Designing a minibinder against a Terriglobus SRPBCC protein

A phenylalanine in a loop just ahead of a helix was the landmark of this site on the target, a ligand-binding SRPBCC domain-containing protein from Terriglobus. Greasy helical residues lay to one side of it, and strands bearing charged side chains to the other. Every structure and binding effect described here was a computed prediction, not a measurement.

Target sequence: MAEWTQDGDTFTLRDTAVVKAPIDRCFQLTCCIALVREELGMKPVTGRTEGLVQHGDEVRWEGWQLGLKHYHVTGISGYERPVFMQDSMLDGRFRTFQHDHHLRELPNDAGTELQDEVRFSLPFGFVGRLVARYVMVPHILRLLRSRFARIRRIAEGDAWRQYLPDEQTASHA

Starting binder, 83 residues: MRPPTTPPEYIRARARENVRRRDEESREYNEDFERAMARIRAGLAAGAGLADISPEDREVLRAYFEPAPPYYAEFLRPYFPAR

Backbone model:
């Protein structure tokens, strides 16, 4: 269930999904630059532009959001395979932006629980709070839902092999 | 849940620098808005009506409140400059 809260200028957004796939496959898809490119519709232009992100990696993203040109430089500020990855904005149009990815293996082969938490703030004080509340929160929640739907589709079928060619040995019936 | 690992120092420094840049860009912009709101509040308290708001102050308010609900481009311009 997607939800959000506000504390001053900072908004926190959360969403949770269950994916019927091994936790390490879900974790690798979470780190997959090609999949993030598809989710955002933006291009990785410098830094780590292919493969899976690792702790301390940096990626500069450029493209369009909400019909306007945007850039966003992400650093991988937390990394604990296969249960946690955190990306943080190092440079961009937000004032602050951080995305925590949590994964937990469910009992009885029920799959993997994925939880996203995004914390962000915008500049420009009162105006920034209005844009965040009425424009950015709905937009980012939509992106988070679309992201989980895409990860589920790719992880639960055969498409993950196209994104994770080096992980062929984890496949089973 | 395990606590996140400490990010490399350069990541923290880069993020702090972005905050400084965004706060610097915001300062003059917010000062104009706050001055316009202060003038409007003072006028209303003294009995002025909305027709008495100066053209300059109306333009500041327009910039903050102009975007129509289905189209946010002008409201978003400070955050996503067009090229």
């Amino acid at each position: 269930m997607a939800e959000w809260t506000q504390d001053g200028d900072t908004f926190t957004l959360r969403d949770t999904a269950v994916v019927k796939a091994p936790i390490d496959r879900c974790f690798q898809l979470t780190c997959c630059i090609a999949l993030v490119r598809e989710e955002l519709g933006m291009k990785p232009v410098t830094g780590r532009t292919e493969g899976l992100v690792q702790h301390g990696d940096e990626v500069r993203w450029e493209g369009w959001q909400l019909g306007l040109k945007h850039y966003h430089v992400t650093g991988i500020s937390g990394y604990e395979r296969p249960v946690f990855m955190q990306d943080s904005m190092l440079d961009g149009r937000f004032r602050t932006f951080q995305h925590d990815h949590h994964l937990r293996e469910l009992p009885n082969d029920a799959g993997t629980e994925l939880q996203d938490e995004v914390r962000f703030s915008l500049p420009f004080g009162f105006v920034g709070r209005l844009v965040a509340r009425y424009v950015m929160v709905p937009h980012i929640l939509r992106l988070l839902r679309s992201r989980f739907a895409r990860i589920r589709r790719i992880a639960e079928g055969d498409a993950w092999r196209q994104y994770l060619p080096d992980e062929q040995t984890a496949s089973h019936a | 849940m395990r606590p996140p690992t400490t990010p490399p120092e350069y990541i923290r420094a880069r993020a702090r620098e972005n905050v400084r840049r965004r706060d610097e860009e915001s300062r003059e912009y917010n000062e104009d808005f706050e001055r316009a709101m202060a003038r409007i509040r003072a006028g209303l308290a003294a009995g002025a009506g909305l027709a008495d708001i100066s053209p300059e102050d109306r333009e500041v308010l327009r910039a903050y409140f102009e975007p129509a609900p289905p189209y946010y481009a002008e409201f978003l311009r400070p955050y996503f400059p067009a090229r």

The binder's first helix lay across the strands, where its Arg14, Arg21 and Asp23 formed salt bridges with the target's Glu58, Asp91 and Arg95. Its second helix met the greasy patch. Each mutant was compared with the parent sequence, meaning the best design up to that point.

Predicted affinity after N18D was sharply reduced. In the first helix, Asn18 had rested against the target's Asp91 and hydrogen-bonded to the backbone of Gly92, Phe94 and Arg95. The mutant could not be placed on the target with confidence. Aspartate lacks the amide's hydrogen-bond donor and would put a negative charge beside Asp91, and either could explain the loss.

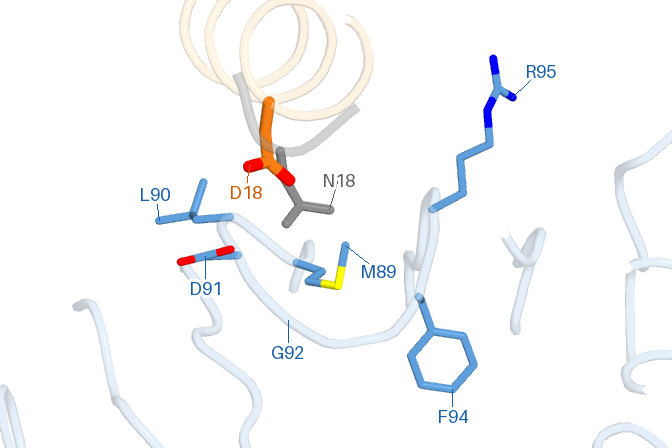
N18D near the target's Asp91, Gly92, Phe94 and Arg95, with the old side chain gray, the new one orange and target residues blue. Dashes in these pictures mark polar contacts in a single prediction; the discussion ignores those that don't recur across predictions.

When A15V and P69R were introduced together, modelled binding tightened. Val15, in the first helix, only grazed the target's Ser88, Met89 and Leu90, while position 69, in the second, made no lasting contact as either residue. The pose shifted, and the binder's Tyr64 and Tyr71 gained hydrogen bonds to the backbone of the target's Phe126 and Arg93. Neither swap could be credited alone, and both entered the parent sequence.

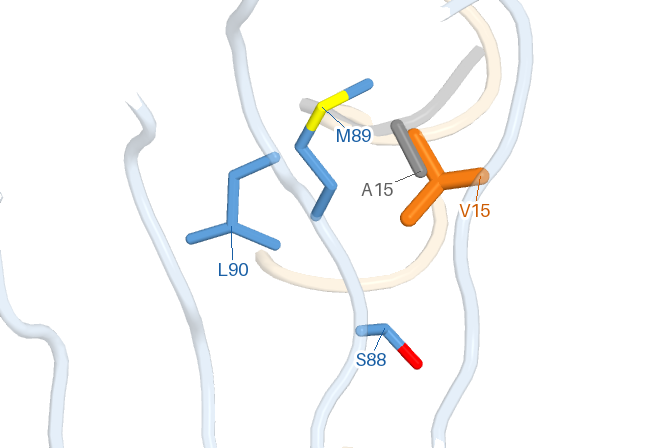
A15V beside the target's Ser88, Met89 and Leu90.

P8E was expected to leave the complex about as strong as before. In the loop preceding the first helix, Pro8 had leaned on the target's His55 and Ser77. Glutamate hydrogen-bonded to His55, but the binder's neighboring Pro7 and Tyr10 lost contacts, perhaps cancelling any gain. The swap was not kept.

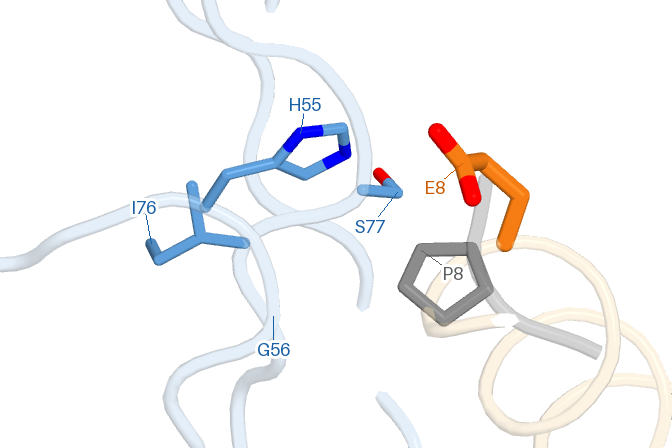
P8E with the target's His55 and Ser77.

Once R77I was made, the computed interaction was preserved. The binder's Arg77, in the second helix, had simply lain against the target's Gln65. Isoleucine did the same and also reached His70, suggesting that this pose had little use for the charge. The parent sequence stood.

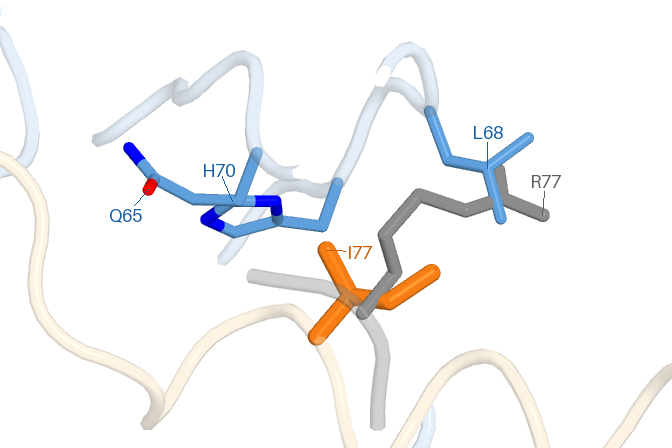
R77I with the target's Gln65 and His70.

With I11S and Y64F together, predicted affinity decreased. In the first helix, Ile11 had covered the target's Gly75, Ser77 and Leu90, whereas the small, polar serine hardly reached them. In the second, Phe64 still touched the target's Val127 but lacked the hydroxyl for Tyr64's bonds to the Phe124 and Phe126 backbone. The pose shifted, and either swap could have been responsible. Both were dropped.

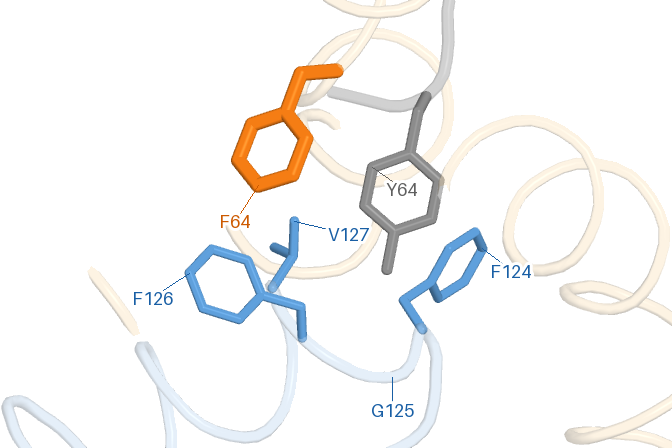
Y64F with the target's Phe124, Phe126 and Val127.

Taken as a pair, P8E and P78L appeared neutral for predicted binding. This time Glu8 found no stable partner, and Leu78, in the second helix, gave up proline's contact with the target's His70. In the shifted pose, the binder's Ser26 and Tyr29 engaged the target's Phe124, possibly compensating. Neither swap was retained.

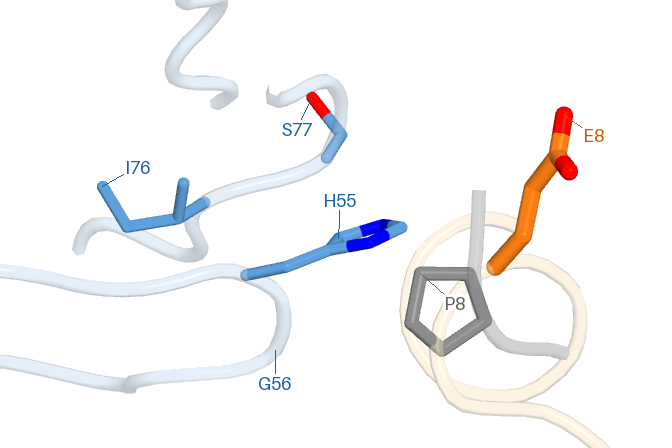
P8E near the target's His55 and Ser77.

Modelled affinity after Y72L was essentially unchanged. From the second helix, Tyr72 had spread over the target's Leu122, Pro123, Phe124, Val127, Gly128 and Val131, and hydrogen-bonded to the Pro123 backbone. Leucine held only Val131, although the binder's Pro70 and Tyr71 found the target's Leu68. Tyrosine's broad contact was apparently replaceable, but leucine was not adopted.

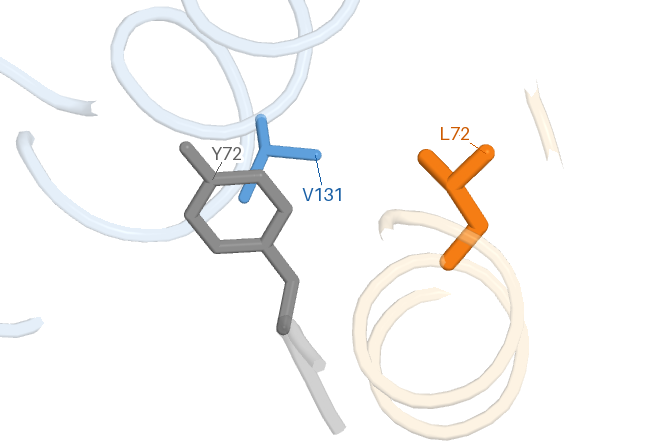
Y72L beside the target's Val131, with the old binder laid onto the new pose.

When R77A was introduced, computed binding held steady. Alanine lost the binder's contact with the target's Gln65 at this position, again suggesting that Arg77 contributed little in this pose. The parent sequence kept its arginine.

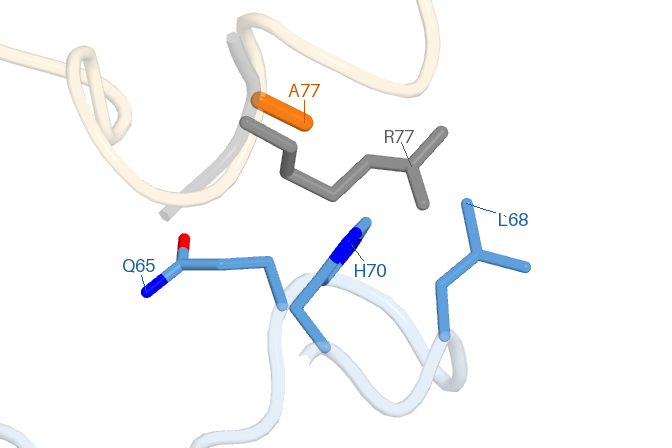
R77A near the target's Gln65, Leu68 and His70.

Y72F was expected to strengthen the complex. Without the hydroxyl, the binder's ring left the loop around the target's Pro123 and settled on Leu130, Val131 and Val135. A wholly nonpolar ring plausibly suited this greasy helix, and since leucine had brought no gain, size or flatness probably mattered too. This mutant became the parent sequence.

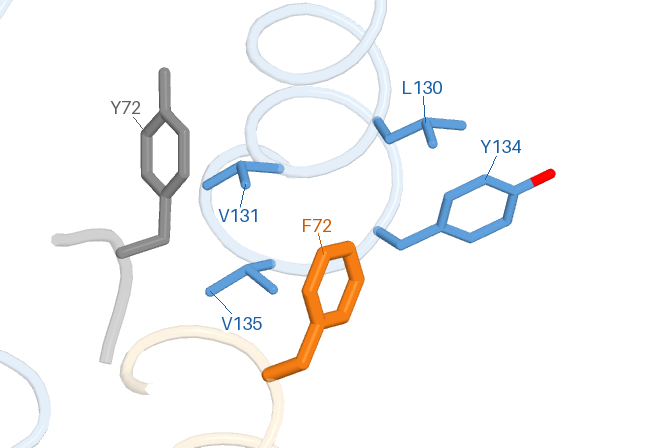
Y72F with the target's Leu130, Val131 and Val135, with the old binder laid onto the new pose.

Once V19Y was made, the predicted interaction was undermined. In the first helix, Val19 had sat against the target's Arg95, and tyrosine added Thr96. However, the binder's Arg22 now lay close to the target's Arg93, so the bulkier side chain may have forced like charges together. Valine stayed.

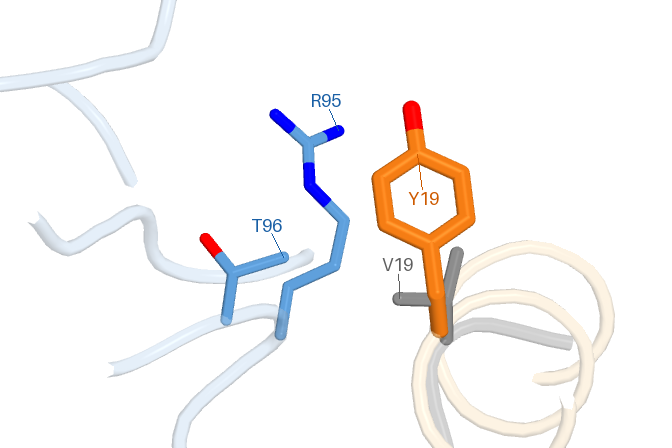
V19Y with the target's Arg95 and Thr96.

With F33I, modelled affinity fell. Phe33, farther along the first helix, had rested on the target's Phe126, which the shorter isoleucine no longer held. The binder's Tyr64 also lost backbone hydrogen bonds to the target's Phe124 and Val127. The contact between the rings seemed to steady this region, and the swap was discarded.

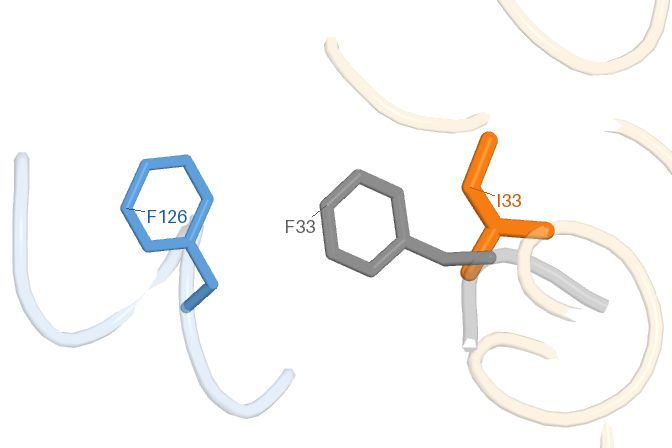
F33I near the target's Phe126.

Taken on its own, P67A appeared to favor predicted binding strongly. Pro67, in the second helix, had made no consistent contact, whereas alanine nestled against the target's Phe124. The binder's Ile11, Asn18 and Arg22 also gained contacts. Proline has no backbone NH for helical hydrogen bonding, so replacing it may have let the helix seat better, helping to explain such a large effect from a small side chain. The swap joined the parent sequence.

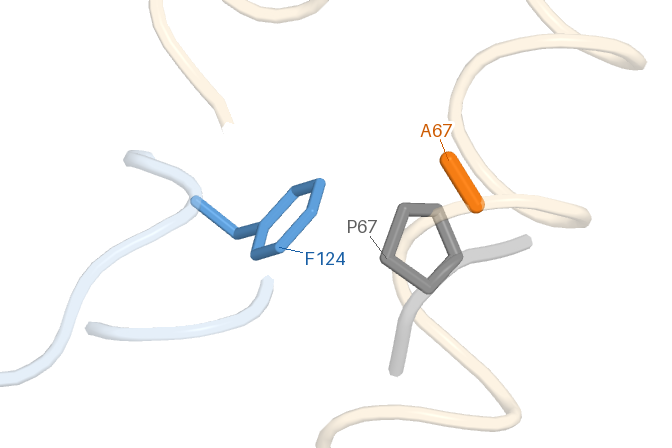
P67A beside the target's Phe124, with the old binder laid onto the new pose.

Computed affinity after R77I, made on this newer parent sequence, was reduced. The binder's Arg77 now hydrogen-bonded to the backbone of the target's Gln65 and Leu68. Isoleucine touched both but could not supply those bonds, which probably explained why a formerly harmless swap had become costly. It was not kept.

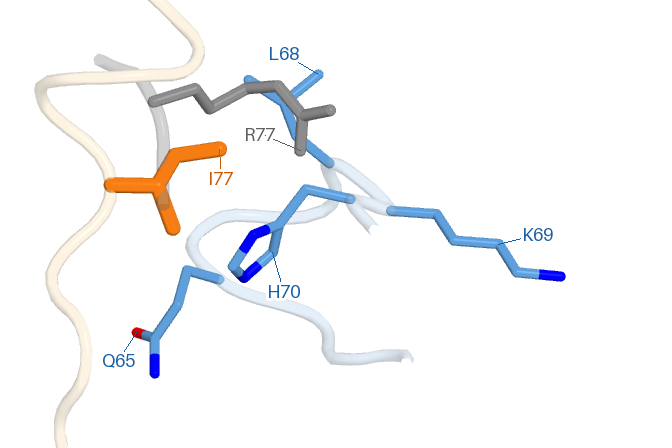
R77I with the target's Gln65 and Leu68.

When A82P was introduced, predicted binding stayed level. In the binder's tail, alanine had only brushed the target's Gln65 and Leu66. Proline sat more fully on Leu66, but this peripheral contact seemed to count for little, and alanine remained.

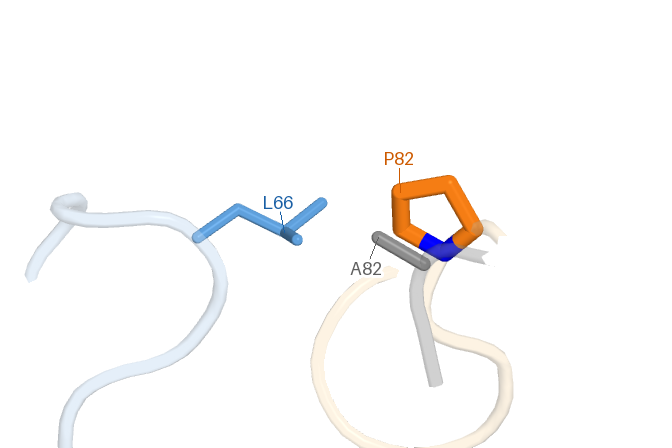
A82P beside the target's Leu66.

E25D and R77G together were expected to weaken the complex. Position 25, in the first helix, merely skimmed the target's Phe124 with either acid. Glycine removed the binder's bonds to the target's Gln65 and Leu68 and may also have loosened the second helix. R77G was thus the likelier cause, though it was not tested alone. Neither swap was kept.

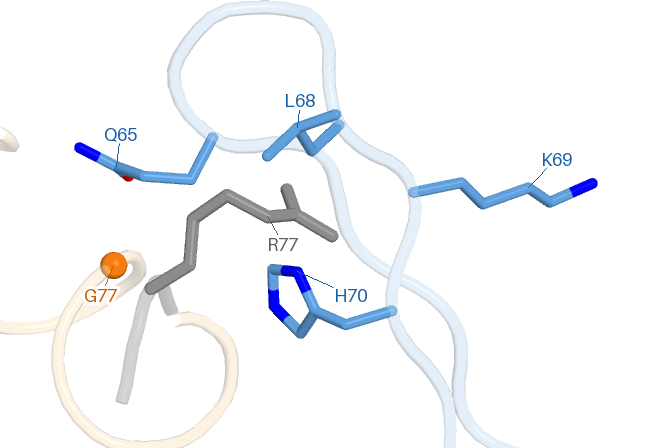
R77G near the target's Gln65 and Leu68.

The best design carried A15V, P67A, P69R and Y72F, and was predicted to bind far better than the starting binder, with a confidently modelled interface. In that model, the binder's Phe72 lay back over the target's loop from Leu122 to Phe124 while still touching Val131.

Final binder: MRPPTTPPEYIRARVRENVRRRDEESREYNEDFERAMARIRAGLAAGAGLADISPEDREVLRAYFEAARPYFAEFLRPYFPAR

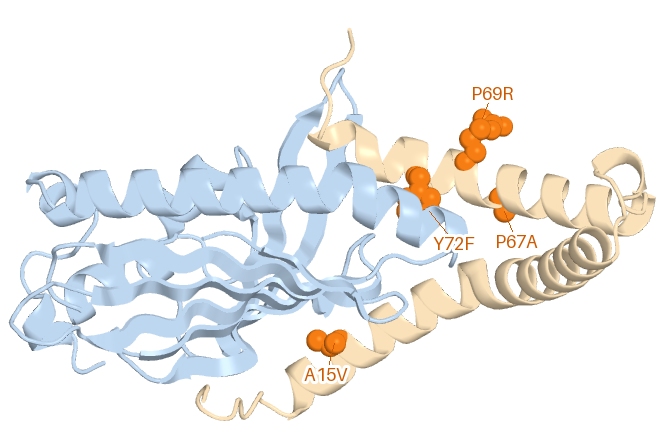
The whole final complex, with the target pale blue, the binder pale orange and side chains that differ from the start as orange spheres.

Along the binder's first helix, the predictions favored a neutral amide at 18 for the backbone around the target's Gly92, a compact side chain at 19 and an aromatic ring at 33 against the target's Phe126. The starting salt bridges persisted, though they were never tested. Along the second helix, they favored alanine at 67 against the target's Phe124, phenylalanine at 72 on the greasy patch, and arginine at 77 once it could reach the target's backbone. The binder's Ile11 and Tyr64 looked worth keeping, on evidence from a joint swap only. The predictions argued against aspartate at 18, a bulky ring at 19, isoleucine at 33 and proline at 67, and offered little reward for changes at the loop positions 8 and 82.